The target is the large ribosomal subunit protein uL29, and the binder is an antibody Fv, with heavy-chain residues marked H:, light-chain residues marked L:, and each chain numbered sequentially from its first residue.

Target sequence: MPQIKISEIRELSTEELQVRLRDLKQEGLNLRLQQSTGQLENSARLRLVRREAARVMTTLSQRRHQTVASEQGQRTETN

Starting antibody, the first parent: VH: QVQLKQSGPGLVAPSQSLSITCTVSGFSLKKHWISWVRQPPGKGLEWLGVIYIRFEPRYNSALKSRLTISKDNSKSQVFLKMNSLQSEDTARYYCASSHRSNLPIDYWGQGTSVTVSA VL: DVLMTQSPLSLPVSLGDQASISCRSSQSLVLYLGTTFLEWYLQKPGQSPKLLIYKVSNRASGVPNRFSGSGSGTDFTLKISRVEAEDLGVYYCFQQSHTPYTFGGGTKLEIK

Structure prediction before any mutation:
């Protein structure tokens, strides 16, 4: 899976980020299994997968925090 | 006006290949995903695969060795190819779209009826 | 693969009755931060499927409020508070949390 730049991650929808994170988690699991059996040929890929997954998770968390704050403000104003 | 128009052969001989073209209008393949779903006569829906905007396609596990989904953004076309057809592949084949910002499938083609017989 | 099990397979009703359809997944559909891509579709005879509910409980545009979805994790329910003739057909649950994406086997809502 090619690495996506941080600016491109921010352009993805929340739904697209969930699809990407699912795929990154699956690849990361496969790579860690290869590492544990001594079969990992590309350890740099494991580091890249972990880094991208962290960036995706951070972006999703930031969007959720902004959505929750906006909904709480709207509810306060309408109530 | 959103439309998904399907074309392709309705009758296929056993062991031959199926090709269906889904031509979309009213939206951009740069903003929408296309899923393929089939339904054998009198039976339920079976998801075949999806082609995303920027990610690799994903396929039904049982059919993956026989399926290819591809697209041409400039022609607004998505293609389903399935090899080695057998009688159990007789079904109505749908293409359907999802917006990238909203995952559910909200527009469906009318389907292509495909019969596999000698 | 995630198996989606619907019950009942057939649900005979009288018009005006409440209807309840169950969908269970073989794995949790919950993704990061609780996102759950569970959908309900209605297919009327001779028609393509139509979206009713997405993300467990959100009604699609134009869907009457007599349709409601609920559930979490592996157990999901579609309820129709007062069945109308237009509601007859086959209902499918669908998950998009895990590839390959999978439909339930369908529940036929029909007149007694």
């Amino acid at each position: 899976m090619p690495q996506i730049k941080i600016s491109e991650i921010r352009e993805l929808s929340t739904e697209e980020l969930q699809v990407r994170l699912r795929d990154l988690k699956q690849e990361g699991l496969n790579l860690r299994l290869q590492q544990s059996t001594g079969q990992l040929e590309n350890s740099a890929r494991l580091r890249l997968v972990r880094r991208e997954a962290a960036r995706v998770m951070t972006t999703l968390s930031q969007r959720r925090h902004q959505t929750v704050a906006s909904e709480q403000g709207q509810r306060t104003e309408t109530n | 006006q959103v439309q998904l128009k399907q074309s392709g052969p309705g009758l296929v001989a056993p062991s031959q290949s199926l090709s269906i073209t889904c031509t979309v209008s009213g939206f951009s393949l740069k903003k929408h995903w296309i899923s393929w779903v089939r339904q054998p006569p009198g039976k339920g829906l079976e998801w075949l695969g999806v082609i995303y905007i920027r990610f690799e396609p994903r396929y039904n596990s049982a059919l993956k060795s026989r399926l290819t989904i591809s697209k041409d953004n400039s022609k607004s076309q998505v293609f389903l190819k399935m090899n080695s057809l057998q009688s159990e592949d007789t079904a109505r084949y749908y293409c359907a779209s999802s917006h990238r910002s909203n995952l559910p499938i909200d527009y469906w083609g009318q389907g292509t009826s495909v019969t596999v017989s000698a | 693969d995630v198996l989606m099990t619907q019950s009942p397979l057939s649900l005979p009703v009288s018009l005006g009755d409440q209807a309840s359809i169950s969908c269970r997944s073989s794995q949790s559909l919950v993704l990061y931060l609780g996102t759950t891509f569970l959908e309900w579709y209605l297919q009327k005879p001779g028609q393509s499927p139509k979206l009713l509910i997405y993300k467990v409980s959100n009604r699609a545009s134009g869907v009457p409020n007599r349709f409601s979805g609920s559930g979490s994790g592996t157990d999901f329910t579609l309820k129709i508070s007062r069945v109308e003739a237009e509601d007859l057909g086959v209902y499918y649950c669908f998950q998009q949390s895990h590839t390959p994406y999978t439909f339930g086997g369908g529940t036929k809502l029909e007149i007694k």

Every structure and every binding effect described here is computed, not measured, and any of them may be mistaken.

The first design carries H:S101Y/L:L31Q, and its predicted binding is greatly reduced, so the parent stays. In the parent, H:Ser101 in CDR-H3 makes only slight contact with target Ser13 and Glu15, while L:Leu31 in CDR-L1 packs against target Gln18. The model gives no reliable placement for the new side chains, so their contacts cannot be read. One possible reason for the loss is size: tyrosine is far bulkier than the serine it replaces.

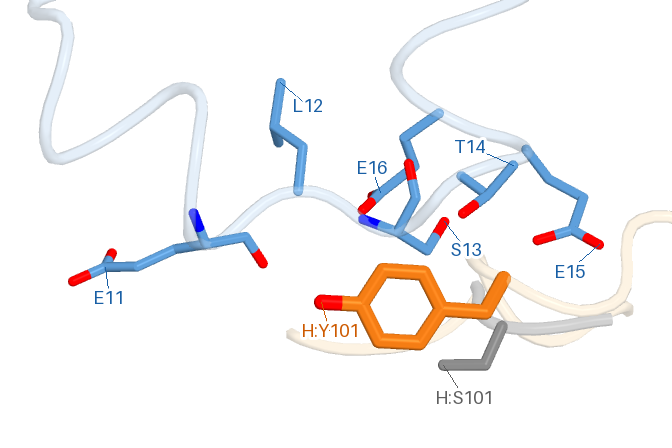
Close-up of H:S101Y laid onto the earlier design's pose, with the old side chain gray, the new one orange and target residues Glu11 to Glu16 blue. Each close-up shows one of several predicted models, with close polar atoms joined by dashes; the text counts only contacts that most of the models share.

Next comes H:S98A/H:P104A, two substitutions in CDR-H3. The pair is predicted to be neutral, and the parent is kept. Neither the original residues nor the alanines hold a steady contact with the target, which probably explains why trimming them matters so little. Elsewhere the model shifts: H:Phe55 gains target Ile4 but loses Glu16 and Val19, and the backbone of L:Gln96 forms a hydrogen bond to target Arg22.

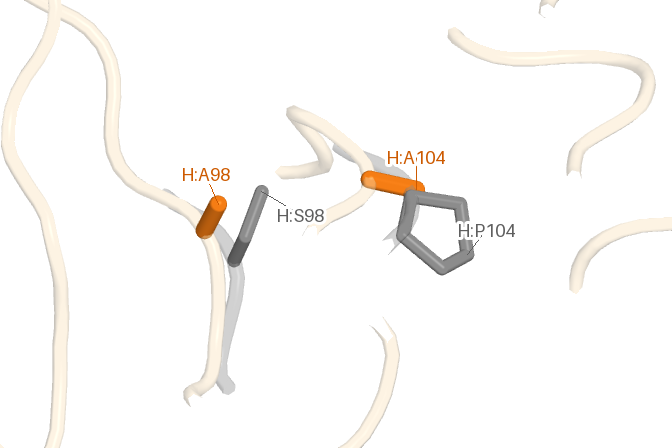
Close-up of H:S98A and H:P104A, with no target residue near enough to be drawn.

With H:R58Q/L:F37Y, predicted binding is essentially unchanged, and the parent remains. H:Arg58 in CDR-H2 forms a salt bridge with target Asp23; glutamine has no charge and keeps only a light contact there. L:Phe37 in CDR-L1 packs on target Glu15 and Gln18, and tyrosine does the same, presumably because it keeps the aromatic ring. L:Thr35 loses its packing on Gln18.

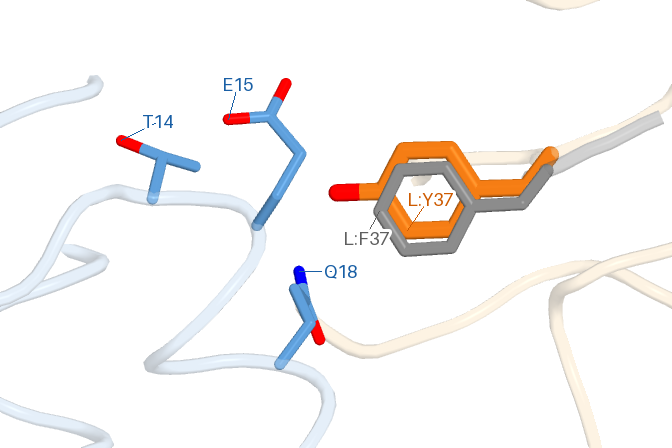
Close-up of L:F37Y with target residues Thr14, Glu15 and Gln18.

The design L:L33F/L:S97A has a predicted loss of binding and is not carried forward. L:Leu33 packs on target Leu60 and Arg64, and its backbone hydrogen-bonds to Arg64. Phenylalanine keeps the packing but not the hydrogen bond. At L:97 in CDR-L3, alanine gains a backbone hydrogen bond to target Arg22, where serine made slight contact. Meanwhile L:Tyr32 loses its hydrogen bonds to Gln18 and Ser61 and its packing on Leu60, perhaps because the larger ring at L:33 disturbs its neighbor.

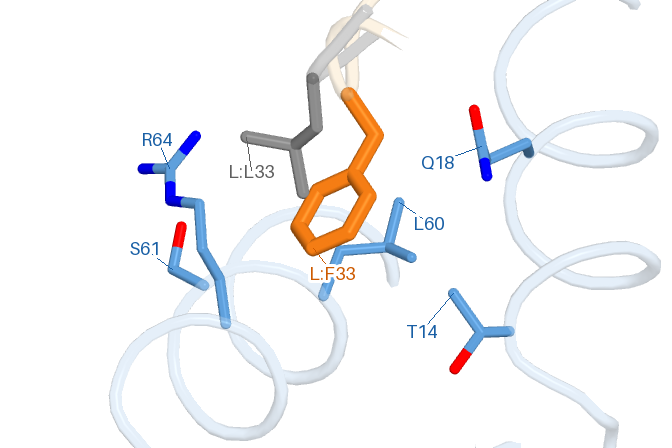
Close-up of L:L33F with target residues Thr14, Gln18, Leu60, Ser61 and Arg64.

For H:Y52L/L:Y32E, the predicted effect is neutral, and the parent stands. H:Tyr52 packs on target Val19 and hydrogen-bonds to Arg22; leucine holds neither contact. L:Tyr32 packs on Leu21, Met57 and Leu60, with hydrogen bonds to Gln18 and Ser61. Glutamate gives all of that up for a salt bridge with target Lys25, and this pairing of opposite charges may offset part of the loss. H:Trp33 also gains a hydrogen bond to target Glu16.

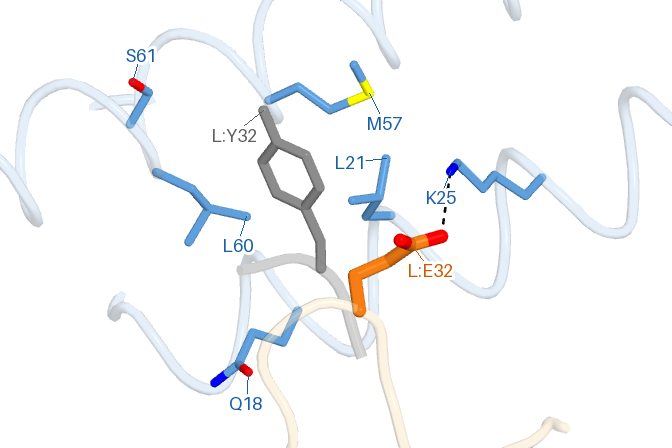
Close-up of L:Y32E with target residues Gln18, Leu21, Lys25, Met57, Leu60 and Ser61.

The substitutions H:R54F/L:Y32L are together predicted to be deleterious, and the parent is retained. At H:54 in CDR-H2, arginine makes slight contact with target Glu8, whereas phenylalanine packs on Glu8, Glu11 and Leu12. At L:32, leucine keeps only a light touch on Leu21. It has neither the ring nor the hydroxyl of tyrosine, which may be why the new packing at H:54 does not compensate.

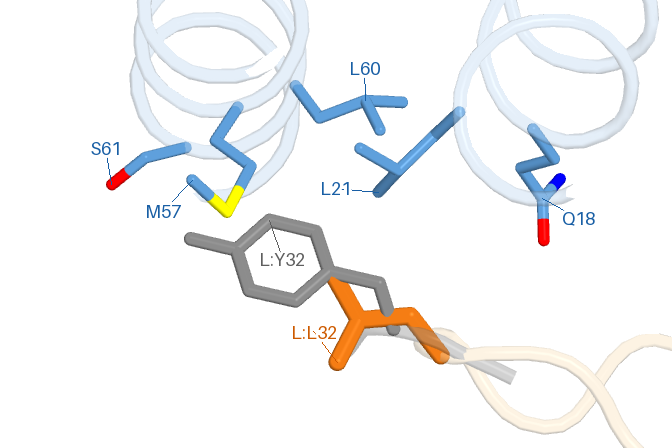
Close-up of L:Y32L with target residues Gln18, Leu21, Met57, Leu60 and Ser61.

H:S101N/L:Y101K brings a large predicted loss, and neither substitution is kept. H:Ser101 again starts from slight contact with target Ser13 and Glu15, and L:Tyr101 in CDR-L3 from a hydrogen bond to target Arg22. The new side chains have no trustworthy placement in the model. Lysine does put a positive charge where the partner is a positive arginine, a plausible source of repulsion, though the two substitutions are not separated.

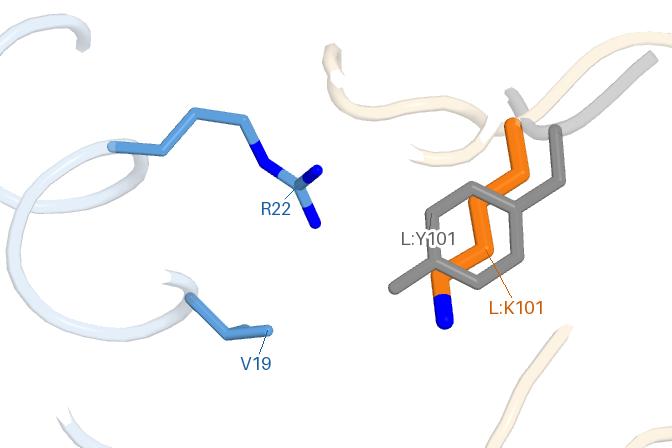
Close-up of L:Y101K with target residues Val19 and Arg22.

In L:Y32F/L:S97N, predicted binding is reduced, and the parent stays. Phenylalanine still packs on target Leu21, Met57 and Leu60, but the hydrogen bonds to Gln18 and Ser61 disappear. Losing the tyrosine hydroxyl probably accounts for the missing bond to Ser61. L:Asn97 touches Arg22 as lightly as serine did. On the heavy chain, H:Glu56 gains a salt bridge with target Arg20, while H:Phe55 loses Glu16 and Val19.

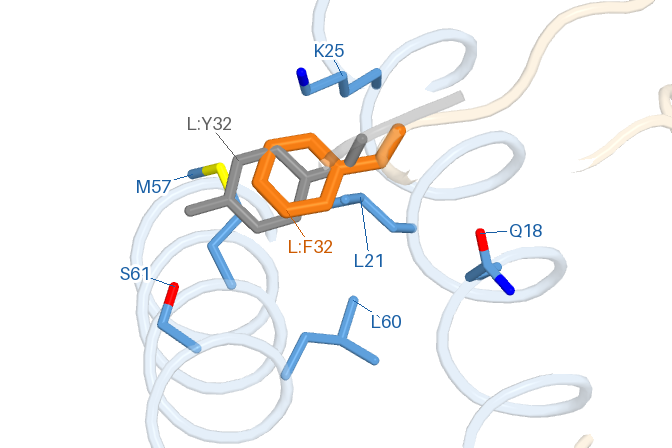
Close-up of L:Y32F with target residues Gln18, Leu21, Lys25, Met57, Leu60 and Ser61.

The next design, H:R58Q/L:Y101S, is predicted to be beneficial and becomes the new parent, so both substitutions are carried forward. H:Gln58 gives up the salt bridge with target Asp23, and L:Ser101 gives up the hydrogen bond that tyrosine made to Arg22. The backbone of L:Gln96 now hydrogen-bonds to Arg22, but H:Phe55 loses Val19 and L:Leu31 loses its packing on Gln18. On balance, these contacts do not explain the gain.

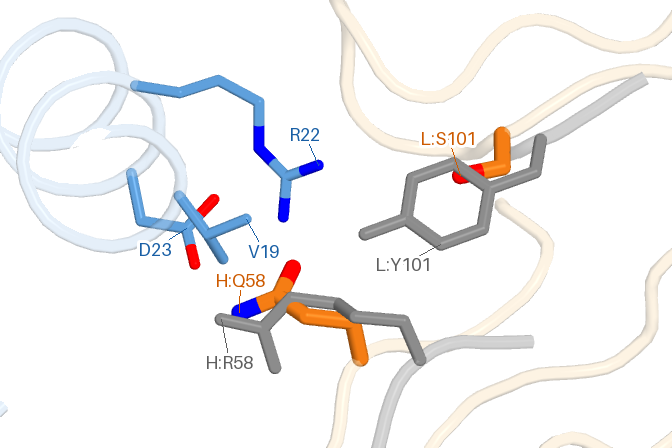
Close-up of H:R58Q and L:Y101S with target residues Val19, Arg22 and Asp23.

Against this new parent, L:Y32F/L:L33F has a negative predicted effect and is set aside. L:Phe32 packs on target Leu21, Lys25 and Met57, losing Leu60 and both hydrogen bonds. L:Phe33 packs more widely, on Met57, Leu60, Ser61 and Arg64, but without the backbone hydrogen bond to Arg64. Added aromatic surface seemingly does not repay the lost polar contacts, which also include the hydrogen bond from H:Arg100 to the backbone of Glu11.

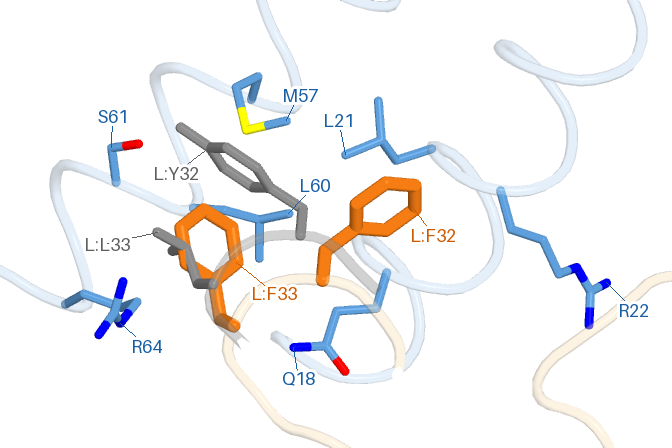
Close-up of L:Y32F and L:L33F with target residues Gln18, Leu21, Arg22, Met57, Leu60, Ser61 and Arg64.

H:L103Y/L:L33F greatly reduces predicted binding, and the parent is unchanged. H:Leu103 in CDR-H3 packs on target Glu15 and Val19; tyrosine keeps only Glu15, perhaps because its polar hydroxyl suits valine less well. This time L:Phe33 keeps the backbone hydrogen bond to Arg64 and packs on Leu60 and Ser61. L:Tyr32, however, loses Leu60 and its hydrogen bond to Ser61, and H:Arg100 loses the one to the Glu11 backbone.

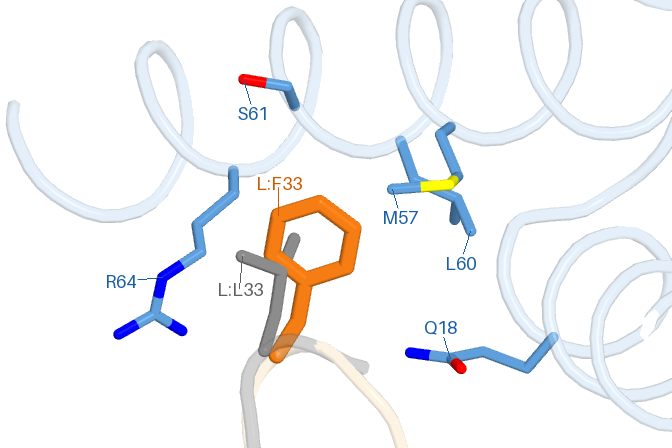
Close-up of L:L33F with target residues Gln18, Met57, Leu60, Ser61 and Arg64.

For H:R100D/L:Y32N, a large loss is predicted, and the parent stays. H:Arg100 in CDR-H3 has a salt bridge with target Glu16, a hydrogen bond to the backbone of Glu11 and a backbone hydrogen bond to Ser13. Aspartate holds no steady contact, and its negative charge is likely to be unwelcome near Glu16. L:Asn32 just grazes Leu21 and Lys25, so both positions lose most of what they had.

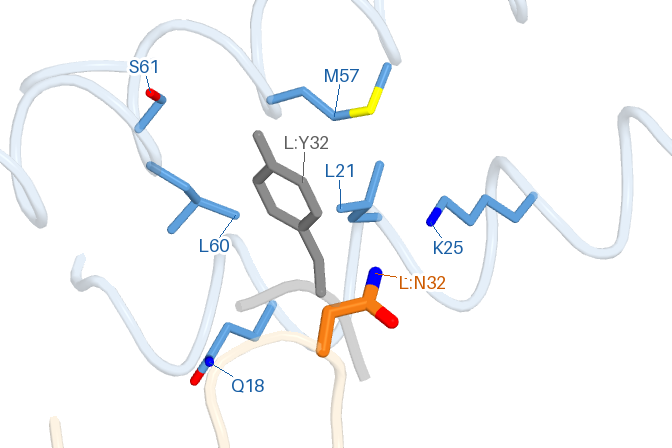
Close-up of L:Y32N with target residues Gln18, Leu21, Lys25, Met57, Leu60 and Ser61.

Predicted binding is also reduced by H:S101I/L:L31F, which is not adopted. H:Ile101 touches target Ser13 and Glu15 as slightly as serine does. L:Phe31 packs on Gln18, Leu21, Arg22 and Lys25, well beyond the light contact leucine makes with Gln18 in this parent. Yet H:Arg100 loses its hydrogen bond to the Glu11 backbone and L:Phe37 loses Glu15. Those losses may outweigh the new packing, but the contacts do not settle it.

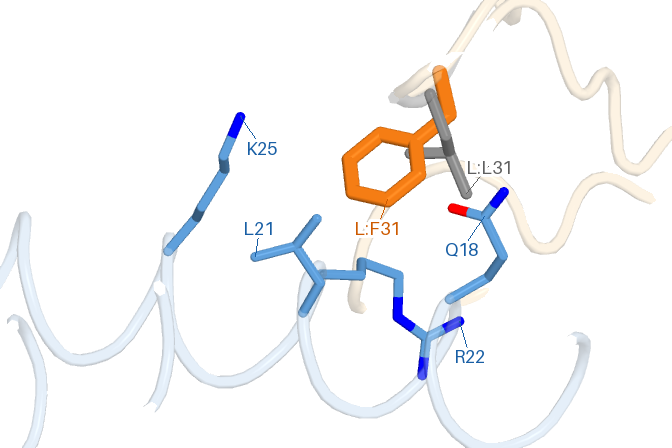
Close-up of L:L31F with target residues Gln18, Leu21, Arg22 and Lys25.

L:L31F/L:S97R is predicted to be strongly deleterious, and the parent is kept. L:Phe31 packs on target Leu21 and Arg22. L:Arg97 touches Arg22 no more firmly than serine did, and two positive charges side by side probably repel. The hydrogen bond from H:Arg100 to the Glu11 backbone and the packing of L:Phe37 on Glu15 are lost here as well.

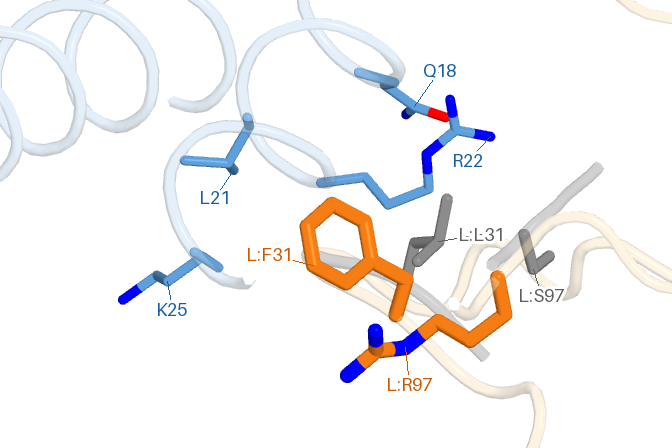
Close-up of L:L31F and L:S97R with target residues Gln18, Leu21, Arg22 and Lys25.

With H:Q58K/L:F37W, predicted binding is improved, and both substitutions enter the new parent. H:Lys58 forms a salt bridge with target Asp23, as expected of opposite charges, where glutamine made only light contact. L:Trp37 packs on Gln18 and Val19 in place of Glu15 and Gln18. H:Phe55 regains Val19, and L:Thr99 hydrogen-bonds to Arg22. Which substitution matters more is not resolved.

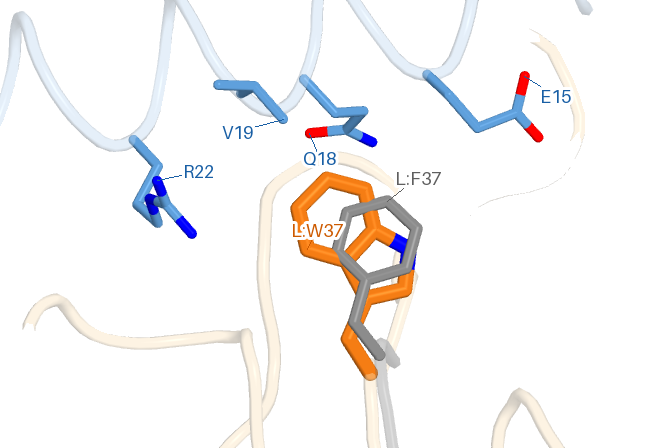
Close-up of L:F37W with target residues Glu15, Gln18, Val19 and Arg22.

This parent is the overall best. It differs from the starting antibody by H:R58K, L:F37W and L:Y101S, and its predicted binding is greatly improved over the start, though its modelled interface deserves only moderate confidence.

Final antibody: VH: QVQLKQSGPGLVAPSQSLSITCTVSGFSLKKHWISWVRQPPGKGLEWLGVIYIRFEPKYNSALKSRLTISKDNSKSQVFLKMNSLQSEDTARYYCASSHRSNLPIDYWGQGTSVTVSA VL: DVLMTQSPLSLPVSLGDQASISCRSSQSLVLYLGTTWLEWYLQKPGQSPKLLIYKVSNRASGVPNRFSGSGSGTDFTLKISRVEAEDLGVYYCFQQSHTPSTFGGGTKLEIK

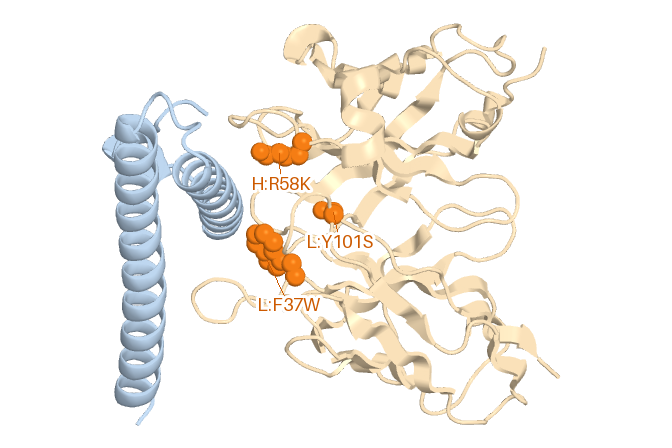
The whole final complex, with the target pale blue, the binder pale orange and the side chains that differ from the start shown as orange spheres.

What does uL29 want from a binder? The predictions favor a positive side chain at H:100, facing Glu16, with support from Glu11 and Ser13. At H:58, lysine pairs with Asp23 in the best design, yet glutamine is tolerated, so that charge looks helpful rather than essential. H:Trp33 and H:Phe55 supply aromatic packing around Glu16 and Val19, but neither is ever varied.

On the light chain, tyrosine is the safest choice at L:32, since it combines packing on Leu21, Met57 and Leu60 with hydrogen bonds. Phenylalanine, leucine and asparagine there all appear in designs with reduced predicted binding; glutamate, which can reach Lys25, appears in a neutral one. Leucine is favored at L:31 and L:33, where every replacement tried accompanies a loss, and an aromatic residue suits L:37.

The predictions advise against replacing the small serine at H:101, against a negative charge near Glu16, and against extra positive charge from L:97 or L:101 near Arg22. Because every design pairs two substitutions, these remain leanings, not proofs. More packing alone is also a poor guide: several designs gain it and are still predicted to bind less well.